The target was the flagellar protein FlgN, from bacteria.

Target sequence: MSHTTSTYFNKLTENLEDQIKIYRHLLEIVRKEKDILVAAELDELNENNRAKEAMLLKLRGLETQRMRLTTDLSSSLNLSVEAPRLLEIANHLNEAQGDRLRNLHSVLTLLLKRVQEYNKQNETLVNSALQNITGAMNALRDSLKEKPTYERKGDKKPTTSRSGQLVSREA
Starting nanobody, numbered sequentially along the chain: EVQLVESGGGLVQAGGSLRLSCAASGSISNFNGVGWYRQAPGKQRVVVASIDFLARIKYSNSVKGRFTISRDNAKNTVYLQMNSLKPEDTAVYYCWLGNIGDVDYWGQGTQVTVSS

Computed backbone of the complex, before any changes:
């Protein structure tokens, strides 16, 4: 429509294409993370987490830019809405431009869901491992209670516990 | 499709604390982000804290160490614990859900006022 509108549209599609590239990298990172966790290779896990962090930082910057571009594009189309929606903006563009935005949105939606699925599987794997370790520790403590030592009378095992020493799940 | 209702705002003295809650009418686990924005009078709405779709937490520099974001997916609720509040934290606080490449859902906002 206007030169300004065309500029915002082009920048928005470039932003969405860059987001797709980041999500594809994240998908490979979370797929690799599953294999690393199964193999218990801690050095590789740390390296993979650094790569994940770098991609997420880039994605945050792209998302911030997208919010501005969506707002600017909506204003240039005279859409006085408080929260401009990508698919609604697509309806106010020509058919080719609208179809391009709908396609980019569809690809992003698929990639996000795939990355989330792997991430949830990886979190479940980690949590199951932690649960098994905790259960084994509790069973060992219960086994020691059921088999009292036969040391001489006055058998008092000092019960010294350090609460909280194995808890480290903070974000 | 999803409605967000914030609560827990109010008037508090500097150095005090508030806990904001955001109840969602649907699941919050499938969005690319959940978080809190704030808007002071005459200023633009800016991010305060967020949790992304991989559960990473980020804070703006102005609130790091004082604010803590959390969520309870079973209750579809997002929280913001605000400690050591300052007068510059005075704003309307908005709950936010980021949708994939499209619609962002916003609450109606809750006023936080920090008096000196």
């Amino acid at each position: 429509m206007s030169h300004t509108t065309s500029t915002y549209f082009n920048k928005l599609t470039e932003n969405l294409e860059d987001q797709i590239k980041i999500y594809r990298h994240l998908l490979e990172i979370v797929r690799k993370e599953k294999d690393i966790l199964v193999a218990a290779e801690l050095d590789e896990l740390n390296e993979n987490n650094r790569a994940k962090e770098a991609m997420l930082l880039k994605l945050r910057g792209l998302e911030t830019q997208r919010m501005r571009l969506t707002t600017d594009l909506s204003s240039s189309l005279n859409l006085s809405v408080e929260a401009p929606r990508l698919l609604e903006i697509a309806n106010h563009l020509n058919e080719a431009q609208g179809d391009r935005l709908r396609n980019l949105h569809s690809v992003l939606t698929l990639l996000l869901k795939r990355v989330q699925e792997y991430n949830k599987q990886n979190e479940t794997l980690v949590n199951s491992a932690l649960q098994n370790i905790t259960g084994a520790m509790n069973a060992l403590r219960d086994s020691l209670k059921e088999k009292p030592t036969y040391e001489r009378k006055g058998d008092k095992k000092p019960t010294t516990s350090r609460s909280g020493q194995l808890v480290s799940r903070e974000a | 499709e999803v409605q967000l209702v914030e609560s827990g705002g109010g008037l508090v003295q500097a150095g005090g604390s508030l806990r904001l809650s955001c109840a969602a009418s649907g699941s919050i686990s499938n969005f690319n982000g959940v978080g809190w924005y704030r808007q002071a009078p005459g200023k633009q709405r800016v991010v305060v804290a967020s949790i992304d779709f991989l559960a990473r937490i980020k804070y703006s520099n102005s609130v790091k160490g004082r604010f803590t974001i959390s969520r309870d997916n079973a209750k579809n609720t997002v929280y913001l614990q605000m400690n050591s509040l300052k007068p510059e934290d005075t704003a309307v606080y908005y709950c936010w859900l980021g949708n994939i490449g499209d619609v962002d859902y916003w609450g109606q906002g809750t006023q936080v006022t920090v008096s000196s």

Every structure and every binding outcome described here was computed by a structure prediction model; none was measured in the laboratory.

## Variant 1: F31L

The binder's F31 sat in CDR1, where it only grazed Q116 on a target helix. The mutation replaced its aromatic ring with a smaller, still greasy side chain. As long as F31L was included, the binder was predicted to underperform the working design, which therefore stayed as it was. The model gave no reliable placement for L31, and so slight a starting contact does not explain the loss.

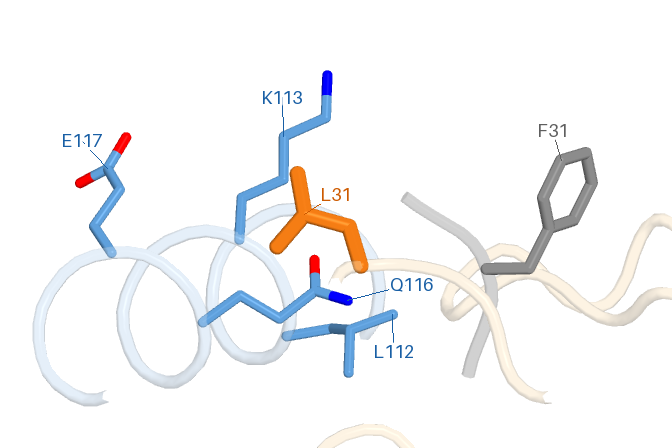
F31L, with the variant laid onto the earlier design's pose, near target residues L112, K113, Q116 and E117; the old side chain is gray, the new one orange and the target's residues blue. Each close-up shows one of several predicted models, with close polar atoms joined by dashes; the text counts only contacts that most of the models share.

## Variant 2: N30P

N30, next door in CDR1, also made only marginal contact with the target's Q116. Proline removed its polar side chain and put a rigid ring in the loop. Against the target, N30P was predicted to be unfavorable, and the working design was kept. No trustworthy pose emerged for P30. Since N30 had little contact to lose, proline's stiffening of the loop is a plausible cause.

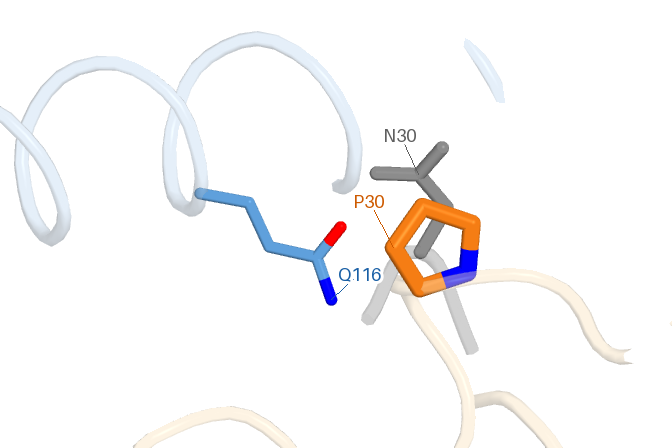
N30P in CDR1, with target residue Q116.

## Variant 3: D102M

D102 sat in CDR3, against the target's L87 and H105. The mutation exchanged a negative charge for a long, flexible, nonpolar side chain. With D102M, binding was predicted to improve over the working design, and the mutation was carried forward. M102 lay against the target's L86, while its backbone hydrogen-bonded to R66. In CDR1, N32 lost its contact with the target's L112. Methionine probably suited the nonpolar surface around L86 better than a charged group did.

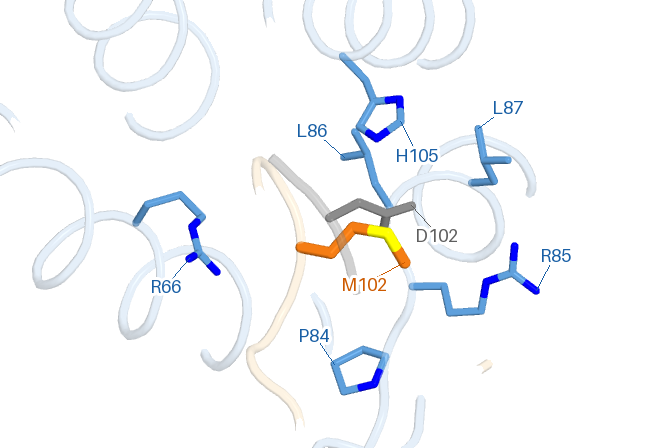
D102M in CDR3, with target residues R66, P84, R85, L86, L87 and H105.

## Variant 4: F31Y, I100A and G101Q

Three binder residues changed together. F31 still brushed Q116; I100, in CDR3, nestled against the target's Y23, L108 and L112; and G101 lightly touched L16, R66 and L86. As long as this trio was included, the binder was predicted to fall far short of the working design, which was retained. None of the new residues had a dependable pose. Shrinking I100 to alanine removed nonpolar bulk facing the leucines, a possible cause, but the three effects could not be separated.

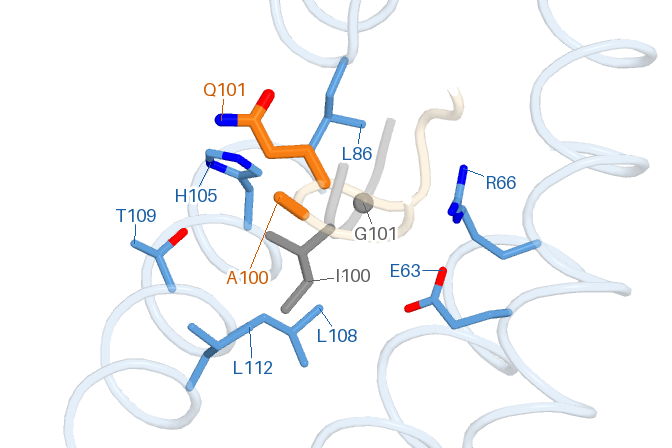
I100A and G101Q, laid onto the earlier design's pose, with target residues including R66, L86, H105, L108 and L112.

## Variant 5: F31T, F53M and G101D

F31 and G101 had the same slight contacts as before. F53, in CDR2, was much more involved: it lay against the target's Y23, L56, L59, L112, V115 and Q116, and its backbone hydrogen-bonded to Q116. Against the target, the combination was predicted to be favorable, and all three mutations were carried forward.

The binder shifted its pose. T31 gained a backbone hydrogen bond to Q116, and M53 kept much of the greasy contact while reaching L26. D101 formed a salt bridge with the target's R85 and a backbone hydrogen bond with L86. I100 gave up its contacts with L108 and L112. The new pairing of opposite charges may have helped, though no single mutation can take the credit.

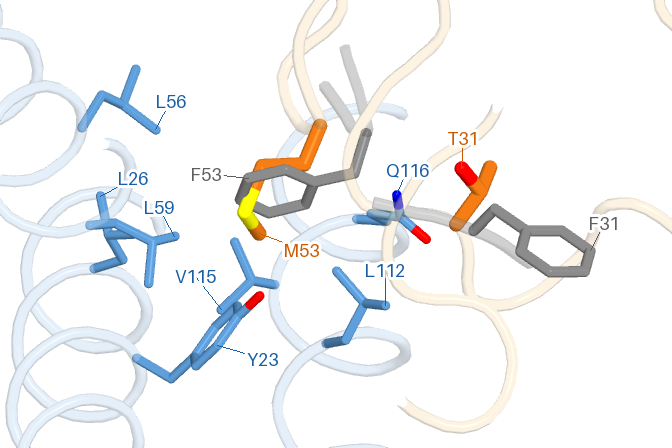
F31T and F53M, with target residues Y23, L26, L56, L59, L112, V115 and Q116.

## Variant 6: D52E, L54I and D104G

In CDR2, D52 lightly touched the target's L56 and R60, while L54 lay against K52, L56 and N119 and hydrogen-bonded to N119 through its backbone. In CDR3, D104 rested on M67. With all three changed, binding was predicted to deteriorate greatly versus the working design, so none was kept. The model could not place the new residues with confidence. L54 had the most contact to lose, but the bundle does not show which mutation did the damage.

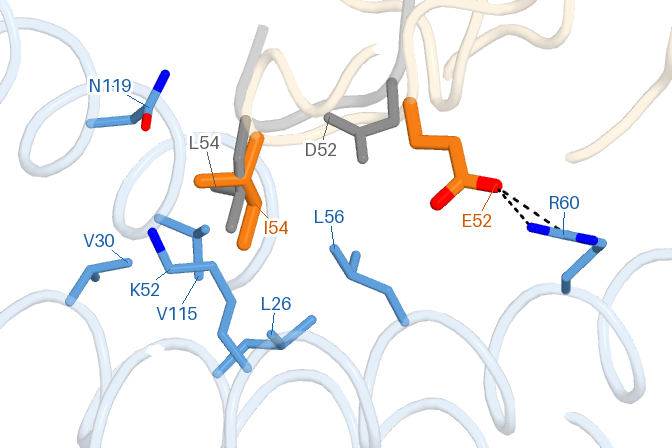
D52E and L54I, with target residues including K52, L56, R60 and N119.

## Variant 7: S50D, K58L and Y105V

S50 and K58 belonged to CDR2, Y105 to CDR3. S50 slightly touched the target's R60, K58 formed a salt bridge with E53, and Y105 grazed R85. As long as these three mutations were included, the binder was predicted to underperform the working design by a wide margin, and they were dropped. No reliable pose was found. Leucine could not preserve K58's charge pairing, but that loss was not tested alone.

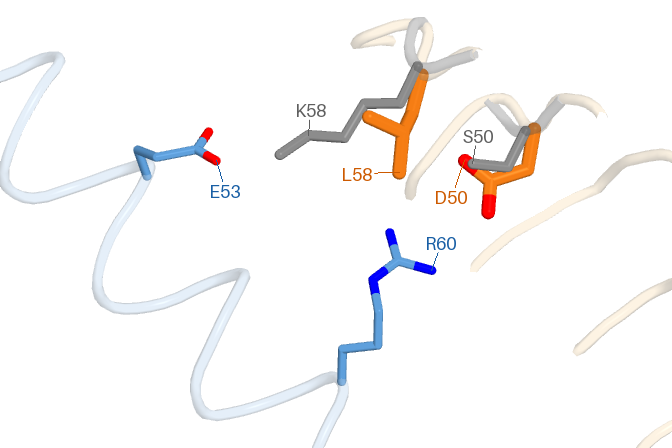
S50D and K58L, laid onto the earlier design's pose, with target residues E53 and R60.

## Variant 8: Y105R

Y105, at the edge of the contact, just reached the target's R85. Arginine replaced its aromatic ring with a long, positively charged chain. Against the target, Y105R was predicted to have essentially no effect, and the working design was unchanged. R105 made only slight contact with A83. The pose shifted: I100 gained L108 and a backbone hydrogen bond to R66, while K58 lost its salt bridge with E53 and M102 lost L86 and L108. These gains and losses may have offset one another.

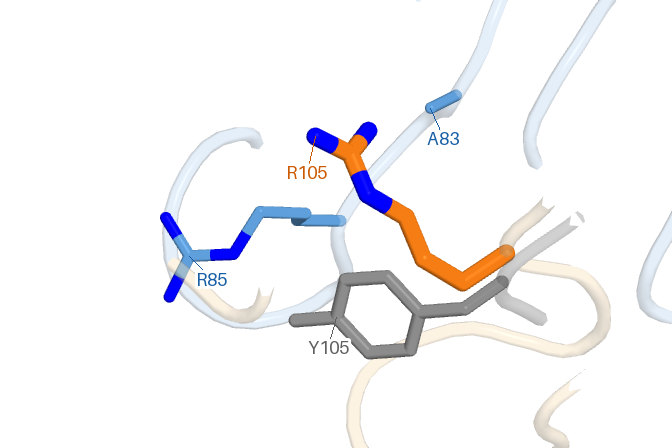
Y105R in CDR3, with target residues A83 and R85.

## Variant 9: R56H

R56, in CDR2, formed a salt bridge with the target's E53 and lay against L56. With R56H, binding was predicted to deteriorate versus the working design, so arginine stayed. H56 still touched L56 and hydrogen-bonded to E53, but the salt bridge was gone. Elsewhere, D101 lost its salt bridge with R85, although I100 regained L108 and L112. Histidine is usually less positively charged than arginine, which probably made it a poorer partner for the acidic E53.

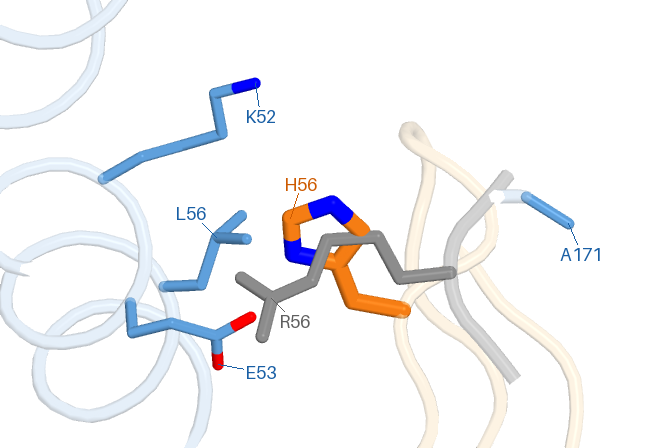
R56H in CDR2, with target residues K52, E53, L56 and A171.

## Variant 10: M53F, D101L and M102D

M53 lay among the target's Y23, L26, L56, L112 and V115. D101 held its salt bridge with R85 and its backbone bond with L86, and M102 contacted L86 and L108 while its backbone bonded to R66. As long as this combination was included, the binder was predicted to do far worse than the working design, which was kept. None of the replacements had a credible pose. D101L removed the charge that paired with R85, but its share of the loss is unknown.

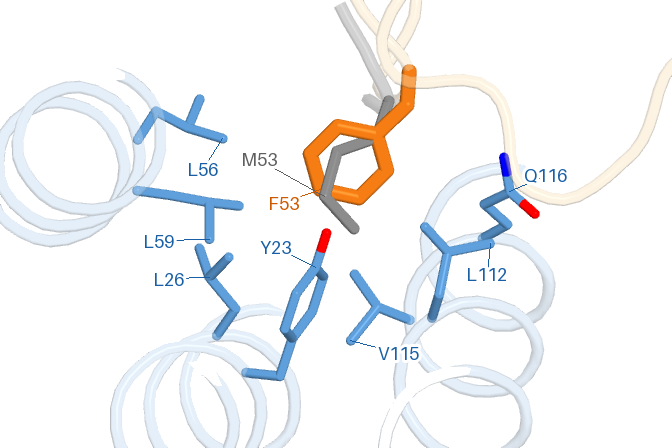
M53F in CDR2, with target residues Y23, L26, L56, L59, L112, V115 and Q116.

## Variant 11: D104I

D104, in CDR3, rested against the target's M67. Isoleucine kept a side chain there but made it nonpolar. Against the target, D104I was predicted to be strongly favorable, and it was carried forward. I104 touched the same M67, a better match for a greasy side chain than for a charged one, which likely contributed. Nearby, I100 gained H105 and a backbone hydrogen bond to R66, while M102 gave up R66, L86 and L108.

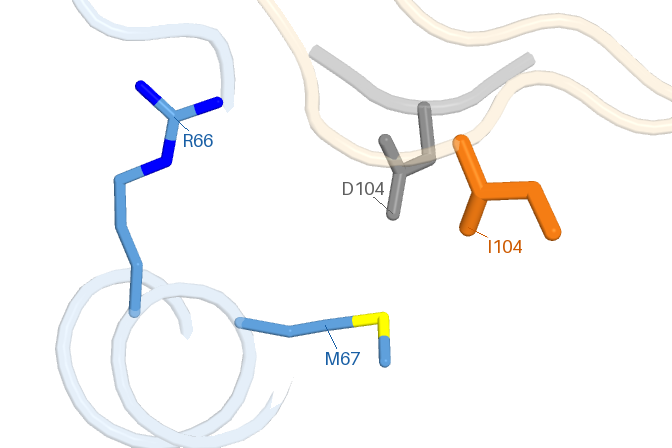
D104I in CDR3, with target residues R66 and M67.

## Variant 12: N32L

N32, in CDR1, hydrogen-bonded to the target's E63 and lay against L112. The mutation gave up that polar bond for a nonpolar side chain. With N32L, binding was predicted to improve over the working design, and leucine was carried forward. L32 kept the contact with L112, while M53 lost V115. Nonpolar contact with L112 probably outweighed the missing hydrogen bond.

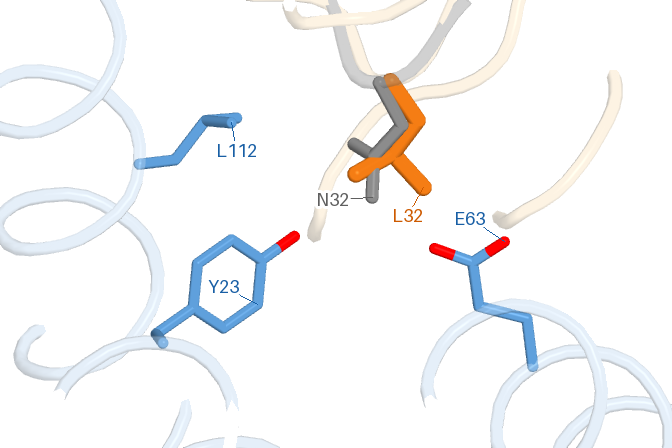
N32L in CDR1, with target residues Y23, E63 and L112.

## Variant 13: N30Q

N30 now skimmed the target's L112, K113 and Q116. Glutamine lengthened the side chain but kept its amide chemistry. As long as N30Q was included, the binder was predicted to track the working design closely, so the original residue stayed. Q30 skimmed the same three residues, although L32 lost L112. The similar chemistry and slight contact fit a neutral result.

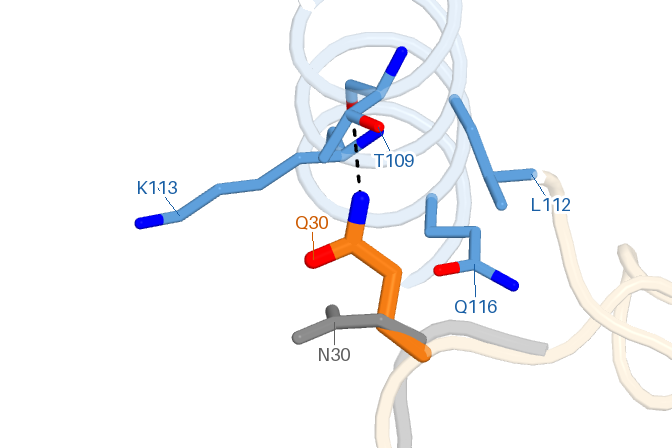
N30Q in CDR1, with target residues T109, L112, K113 and Q116.

## Variant 14: I100A

I100 now lay against the target's H105, L108 and L112, with its backbone hydrogen-bonded to R66. This time alanine was tried there alone. Against the target, I100A was predicted to be highly unfavorable, and isoleucine was kept. The model offered no dependable pose for A100. Alanine is probably too small to fill the nonpolar space beside L108 and L112.

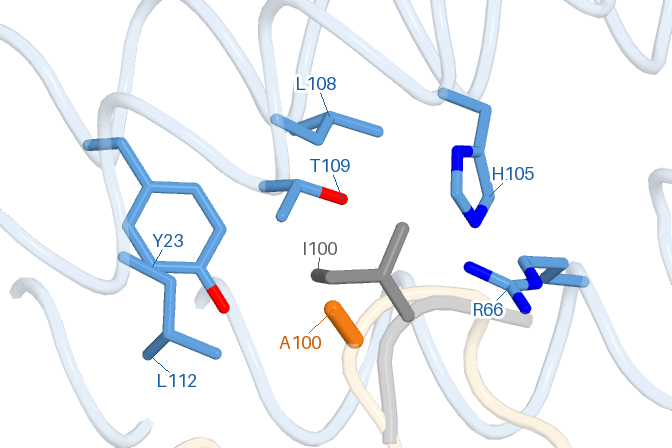
I100A, laid onto the earlier design's pose, with target residues Y23, R66, H105, L108, T109 and L112.

## Variant 15: M102D

M102 had come to rest against the target's A83 and R85. The mutation restored the original aspartate in this newer setting. With M102D, binding was predicted to deteriorate severely versus the working design, so methionine stayed. D102 still touched R85 but lost A83, and no salt bridge appeared. E1 also lost R85, and V103 lost E63 and R66. Aspartate's smaller nonpolar surface may have mattered, as the first exchange at this position also suggested.

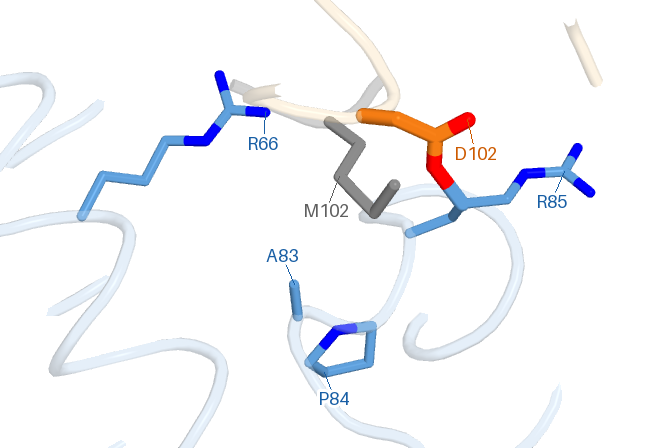
M102D in CDR3, with target residues R66, A83, P84 and R85.

## The best design and what this target wants

The best design overall combined D102M, F31T, F53M, G101D, D104I and N32L, and was predicted to bind far better than the start.

Best design: EVQLVESGGGLVQAGGSLRLSCAASGSISNTLGVGWYRQAPGKQRVVVASIDMLARIKYSNSVKGRFTISRDNAKNTVYLQMNSLKPEDTAVYYCWLGNIDMVIYWGQGTQVTVSS

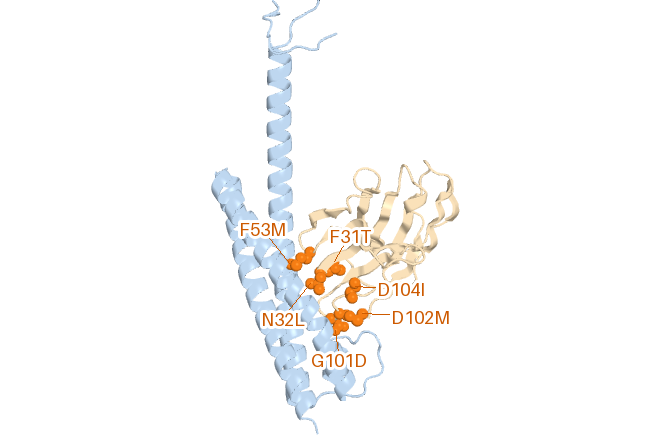
The whole final complex, with the target in pale blue, the binder in pale orange and the side chains that differ from the start as orange spheres.

The predictions favor a binder whose CDR3 does much of the work. Position 100 wants a bulky nonpolar side chain against the target's H105, L108 and L112; alanine is best avoided. Position 102 favors methionine over aspartate, and position 104 favors isoleucine over aspartate beside M67. Aspartate at 101 looks promising for its salt bridge with R85, but it was only tested in combinations.

In CDR2, position 56 favors arginine opposite the acidic E53, with histidine a weaker substitute. L54 and M53 make substantial nonpolar contacts worth preserving, although no variant isolated either one.

In CDR1, position 32 favors leucine against L112. Position 30 tolerates glutamine but not proline. At 31, leucine looked worse than phenylalanine, while threonine succeeded only alongside other mutations. Position 105 accepts arginine in place of tyrosine with little change, so it seems a less promising place to seek gains.